Biochemist: The target is the archaeal large ribosomal subunit protein uL23.

Target sequence: MKRTIILEKVKATEKVVRQIETENVLVFVVDRSISKPEIKKEVENVFDVEVQKVRTHTSKNKKIAYVKLKPEFVAADVATKLGVI

Starting minibinder: SEEEFLDRLLELVDAYEEIRKENPGKSPVEILQLLLERNPKLRKFFMSTVRKAVKGEVDMFPVNAAFAAMVDSPEEQAELVRYFNYQMAIAAAQ

Modelled complex:
């Protein structure tokens, strides 16, 4: 298994907290080798949520993952569990 | 462009990690300050991002994710966020 503990802790500014609540999206920086399906599975398993969509931006060594949760789930609740808010 | 911004942001994370390896025991802010001192290109990017954040013209989601990736705890991330906010306050006063 790749190094995939994706829980990059994010301490949000006030503006980021509002974006999490409005867009229902979590953002992670992960190793480049982690695929979108793997990100979806890991987030769903770790947080016991359902992911609607994963979008990524990949660079030389890393990737930024934008993980939108299905409407039944609240990204702000997940962010609270991460210690972000 | 968004792609160029994200590329620079991840370049900043990579550079931070390299300086951290060379400077065990330094705080996150100290490492970031060394990075910016040593890398004029990333310093310009960082300060441009600060100025855009003052105007509400930058997506802070990936910025905060980058800060999280640089450190090992929410407390350390908060140090970087506070530094960024401090730079925003300075930029706003100008």
């Amino acid at each position: 298994m790749k190094r995939t503990i994706i829980l990059e802790k994010v301490k949000a500014t006030e503006k980021v907290v509002r974006q999490i609540e409005t867009e229902n999206v979590l953002v992670f920086v992960v190793d480049r080798s982690i695929s979108k399906p793997e990100i979806k599975k890991e987030v769903e398993n770790v947080f016991d949520v359902e992911v609607q969509k994963v979008r990524t931006h990949t660079s030389k060594n890393k990737k930024i993952a934008y993980v939108k949760l299905k409407p039944e789930f609240v990204a702000a609740d997940v962010a609270t569990k991460l210690g972000v808010i | 462009s968004e792609e160029e911004f994200l590329d620079r942001l991840l370049e900043l994370v990579d550079a931070y990690e390299e300086i951290r390896k060379e400077n065990p025991g330094k705080s996150p802010v100290e490492i970031l300050q060394l990075l910016l001192e040593r890398n004029p290109k990333l310093r310009k990017f960082f300060m441009s991002t600060v100025r855009k954040a003052v105007k509400g013209e930058v997506d802070m989601f990936p910025v905060n994710a980058a800060f999280a990736a640089m450190v090992d705890s929410p407390e350390e991330q908060a140090e970087l966020v506070r530094y960024f906010n401090y730079q925003m306050a300075i930029a706003a006063a100008q």

Structural biologist: All structures and binding effects here are computed predictions, not experimental measurements.

Biochemist: What does L10P+F61R do in round 1?

Structural biologist: Predicted affinity falls, so the starting design remains the template for further substitutions. Binder Leu10 originally nestles against target Val29 and Ile64, and Phe61 against target Val16, Ile20 and Val27. The variant cannot be placed reliably. Proline may disrupt the first helix, and charged arginine may suit that greasy patch poorly.

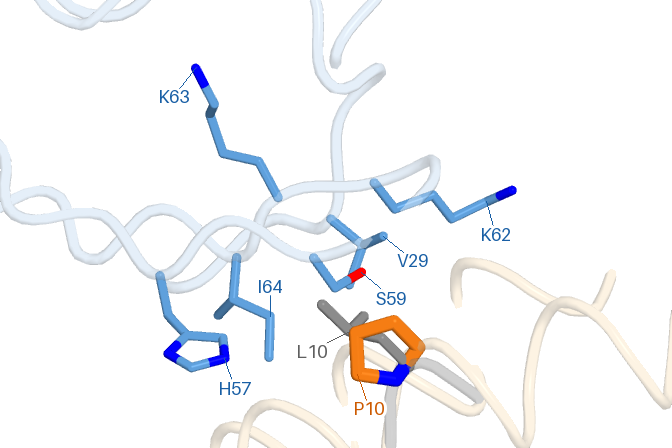
L10P overlaid on the earlier pose near target Val29 and Ile64, with the old side chain gray, the new one orange and target residues blue. Here and below, any dashes link polar atoms that lie close in one sampled model; a bond that most other predictions lack is treated as absent in the text.

Biochemist: And M60L+Q77Y in round 2?

Structural biologist: Predicted affinity holds steady, and neither is kept. Binder Leu60 touches target Val16 as methionine does. Binder Gln77 has no lasting partner, whereas tyrosine reaches target Val10 in a shifted pose, without evident benefit.

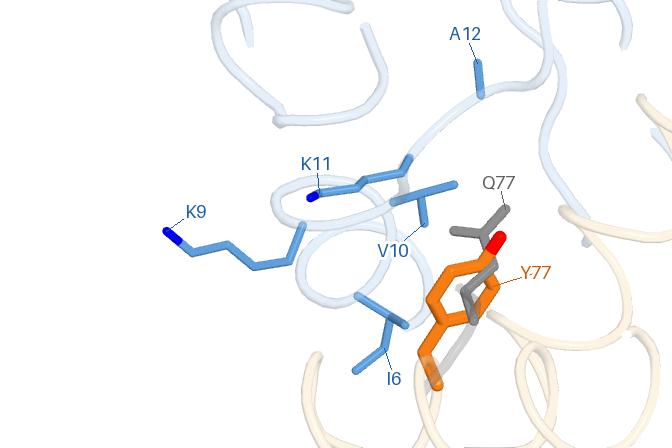
Q77Y near target Lys9, Val10 and Lys11.

Biochemist: What about E3P in round 3?

Structural biologist: It is computed to be neutral and is left behind. Binder Glu3 rests against target His57, while proline only grazes it as the pose shifts. Proline is often tolerated at the start of a helix.

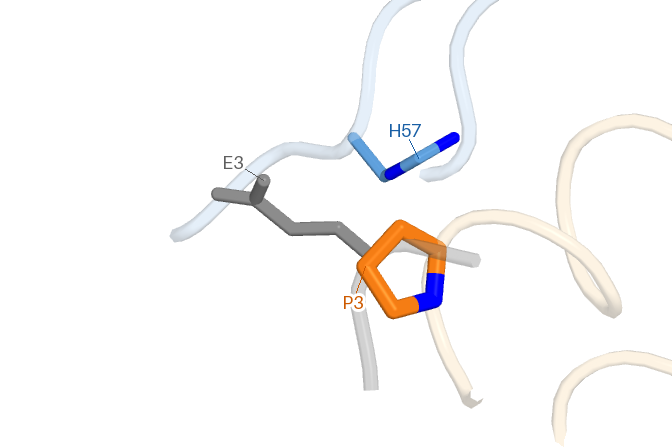
E3P beside target His57.

Biochemist: How does Q77F fare in round 4?

Structural biologist: Expected binding is about the same, so the template stays. Neither glutamine nor phenylalanine holds a steady contact with the target.

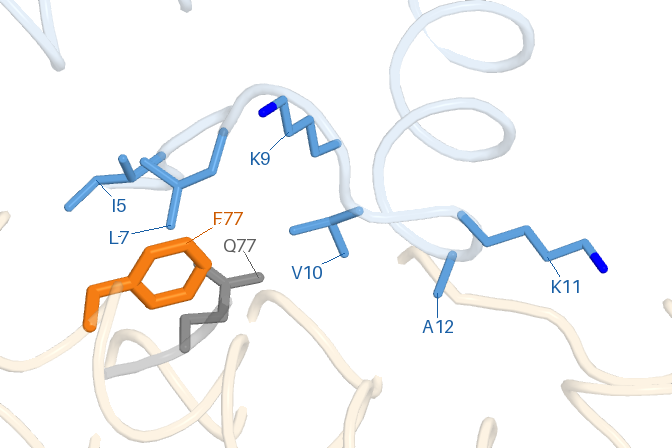
Q77F with target Leu7, Val10 and Lys11.

Biochemist: And P74E in round 5?

Structural biologist: Predicted affinity is essentially unchanged, and proline stays. Binder Pro74 brushes target Leu82 and Gly83, and glutamate brushes only Leu82, suggesting a peripheral position.

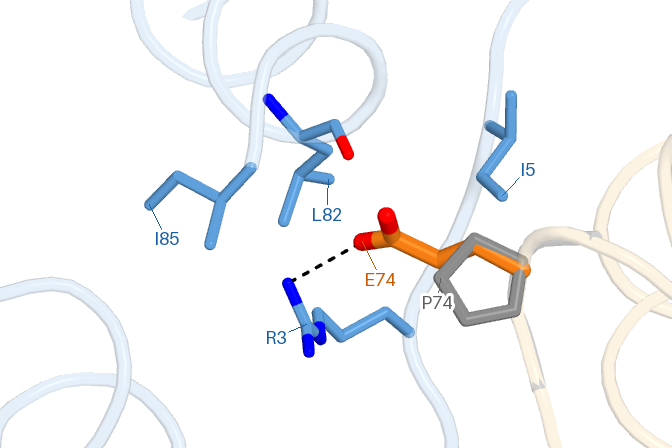
P74E near target Arg3 and Leu82, with the old binder overlaid on the new pose.

Biochemist: Round 6 brings A65I. What happens?

Structural biologist: The variant is expected to be a weaker binder and is dropped. Binder Ala65 lies against the target strand at Val27 and Phe28. With isoleucine no dependable pose emerges, and I infer that its branched bulk keeps the helix from settling there.

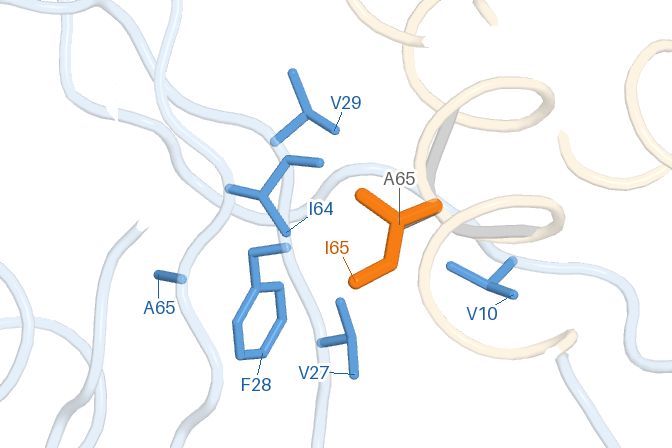
A65I overlaid on the earlier pose near target Val27, Phe28 and Val29.

Biochemist: What does A89E do in round 7?

Structural biologist: Predicted affinity rises, and A89E enters the template. Binder Ala89 has no stable partner, but the longer, negatively charged glutamate forms a salt bridge with target Lys11, which plausibly explains the gain.

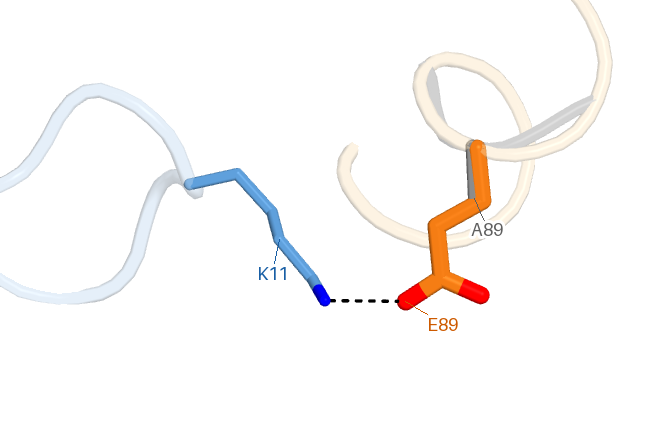
A89E beside target Lys11, with the old binder overlaid on the new pose.

Biochemist: And F61Y+D72Y in round 8?

Structural biologist: The pair is computed to be neutral and is not adopted. Binder Tyr61 keeps phenylalanine's contacts with target Ile20 and Val27 and hydrogen-bonds to the backbone of target Val25. Binder Asp72 skims target Lys2, whereas Tyr72 leans on and hydrogen-bonds to target Arg3. The pose shifts and binder Pro62 leaves target Ile64, perhaps offsetting the new bonds.

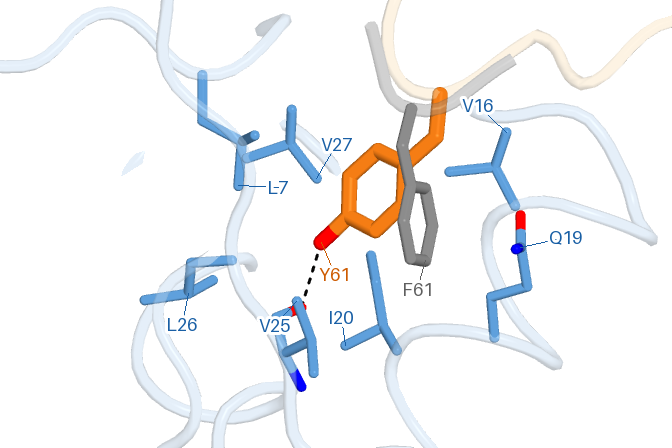
F61Y among target Val16, Ile20, Val25 and Val27.

Biochemist: What comes of D59S+S73W in round 9?

Structural biologist: Predicted affinity falls, so both are discarded. Binder Asp59 lightly touches target Gln19 and Tyr66, which serine does not sustain, and position 73 has no steady partner before or after. Binder Pro62 again loses target Ile64. These small changes do not clearly explain the decline.

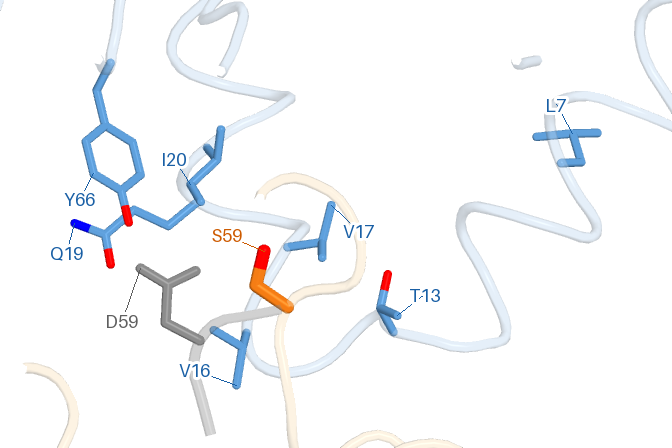
D59S near target Gln19 and Tyr66.

Biochemist: How about A66L+A68D in round 10?

Structural biologist: This is computed to be strongly unfavorable, and the template stands. Binder Ala66 just reaches target Val29, and Ala68 target Thr4. The variant has no trustworthy pose. Leucine may crowd the interface, or aspartate may bring charge into a poorly hydrated space.

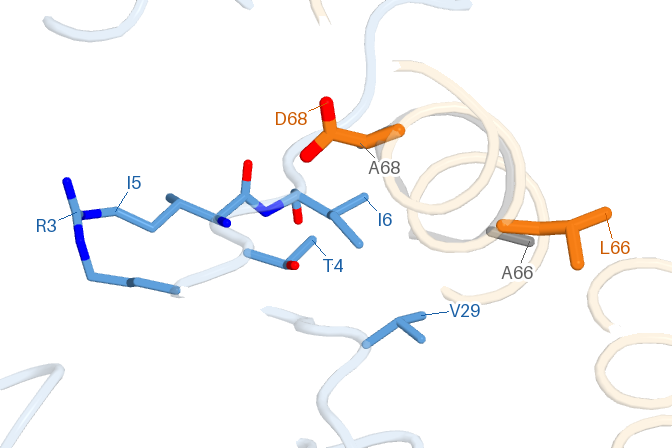
A66L+A68D near target Thr4 and Val29.

Biochemist: And D7H+A69Q in round 11?

Structural biologist: Predicted affinity falls sharply, and neither carries forward. In the template, binder Asp7 hydrogen-bonds to target His57 and Ala69 sits against target Val29. The variant's placement is uncertain, so losing that bond and pressing polar glutamine against valine are both only possible causes.

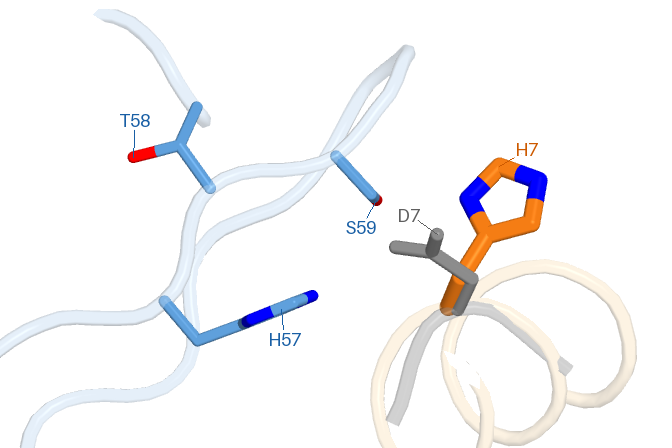
D7H overlaid on the earlier pose near target His57 and Ser59.

Biochemist: Round 12 is D14N+D59Y. What follows?

Structural biologist: A much weaker binder is expected, so the pair is dropped. Binder Asp14 hydrogen-bonds to target Asn61 and forms a salt bridge with target Lys62, which neutral asparagine cannot do. Tyrosine also adds bulk where binder Asp59 approaches target Gln19. Either could matter, but no reliable pose shows how.

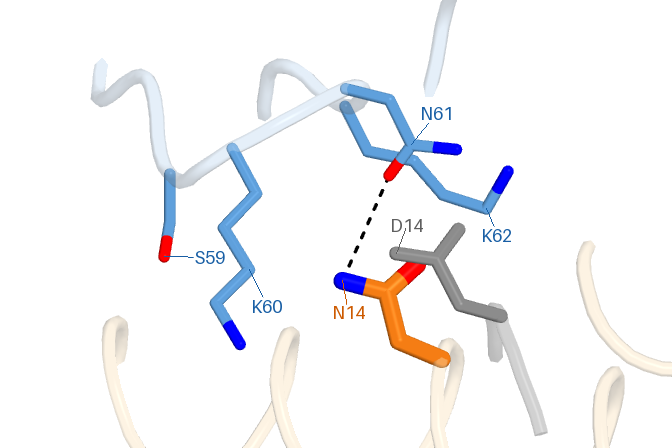
D14N near target Asn61 and Lys62.

Biochemist: What does E3P do in round 13, now alongside Glu89?

Structural biologist: Predicted affinity again stays level, and the template is unchanged. Proline loosens the contact with target His57, while binder Leu10 gains target Lys63 and binder Pro74 gains target Arg3. The binder's Glu3 seems dispensable.

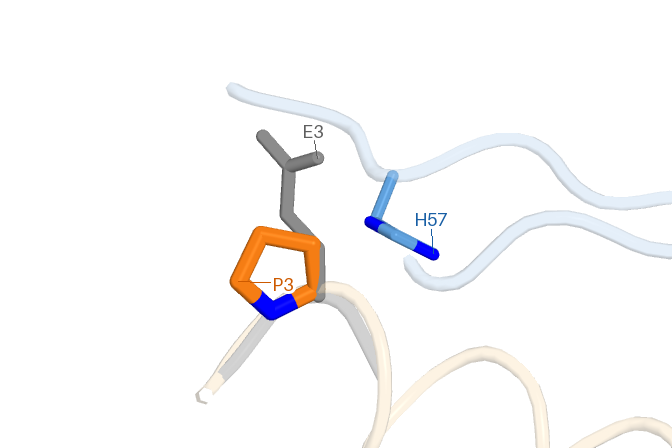
E3P next to target His57.

Biochemist: And K44N in round 14?

Structural biologist: It makes no appreciable difference to computed binding and is not retained. Neither side chain engages the target from the binder's third helix, although binder Leu10 again picks up target Lys63.

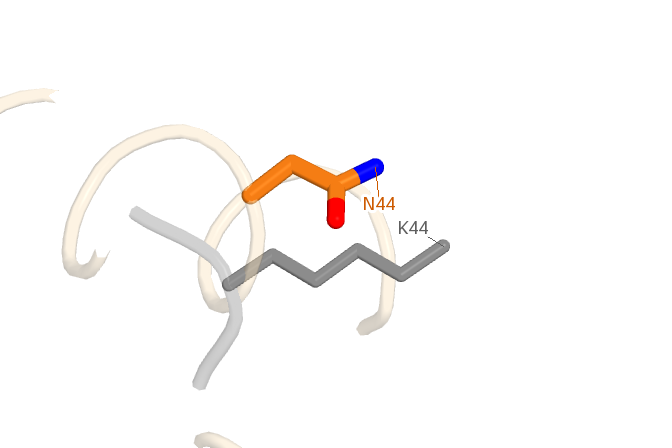
K44N, with no target residue close enough to draw.

Biochemist: What about F61L+A68M in round 15?

Structural biologist: The pair is computed to be favorable and joins the template. Binder Leu61 retains target Gln19, Ile20 and Val27 but gives up Val25. Binder Met68 lies against target Val84, where alanine only grazes target Thr4. The pose shifts, with binder Leu10 gaining target Lys63 and Pro62 losing target Ile64. Flexible, nonpolar methionine may suit this site better than aspartate, though neither substitution is tested alone.

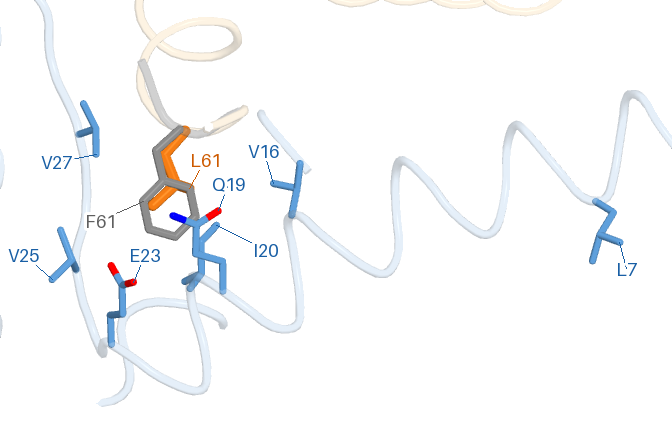
F61L among target Gln19, Ile20, Val25 and Val27.

Biochemist: And Q77Y+Y86E in round 16?

Structural biologist: Predicted affinity rises, and both are kept. Binder Gln77 by now brushes target Gly83 and Val84, and tyrosine both rests on Val84 and hydrogen-bonds to its backbone. Binder position 86 has no steady contact either way, and Pro62 regains target Ile64. Since Q77Y belongs to a neutral pair in round 2, the shifted pose may give it a better partner, but Y86E could also contribute.

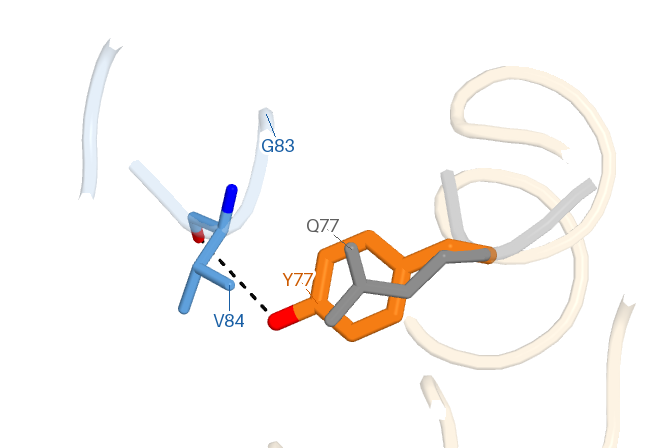
Q77Y beside target Gly83 and Val84.

Biochemist: Which design is best overall?

Structural biologist: The one carrying F61L+A68M+Q77Y+Y86E+A89E. It is expected to be a far stronger binder than the start, and its interface is confidently modelled.

Final sequence: SEEEFLDRLLELVDAYEEIRKENPGKSPVEILQLLLERNPKLRKFFMSTVRKAVKGEVDMLPVNAAFMAMVDSPEEYAELVRYFNEQMEIAAAQ

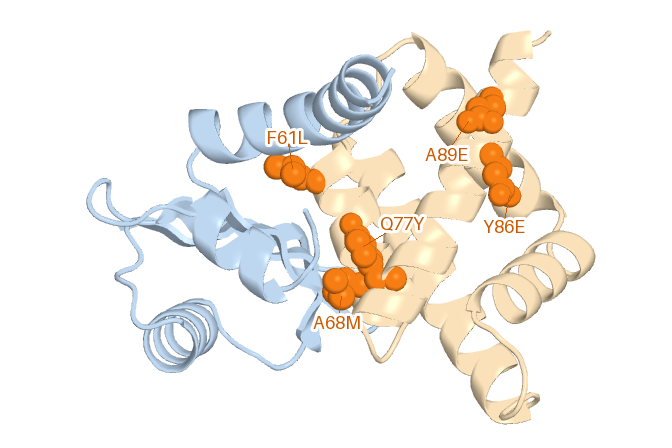
The final complex, with the target pale blue, the binder pale orange and side chains that differ from the start as orange spheres.

Biochemist: So what does this target want from a binder?

Structural biologist: The predictions favor a nonpolar core with polar partners around it. On the binder's first helix, Leu6 and Leu10 cover target Ile64, Asp7 hydrogen-bonds to target His57, and Asp14 and Glu17 pair with target Lys62. On the fourth helix, they favor a sizeable hydrophobic residue at 61 against target Ile20 and Val27, with small alanines at 65 and 69 along the target strand. Binder Met68 and Tyr77 meet target Val84, and Asp59 hydrogen-bonds to target Gln19. Glutamate is favored at binder position 89, although its salt bridge is not among the final contacts.

The predictions disfavor isoleucine at binder position 65. With less certainty, because these substitutions come in pairs, they also argue against proline at 10, charge at 61 or 68, larger residues at 66 or 69, and replacing the aspartates at 7, 14 and 59.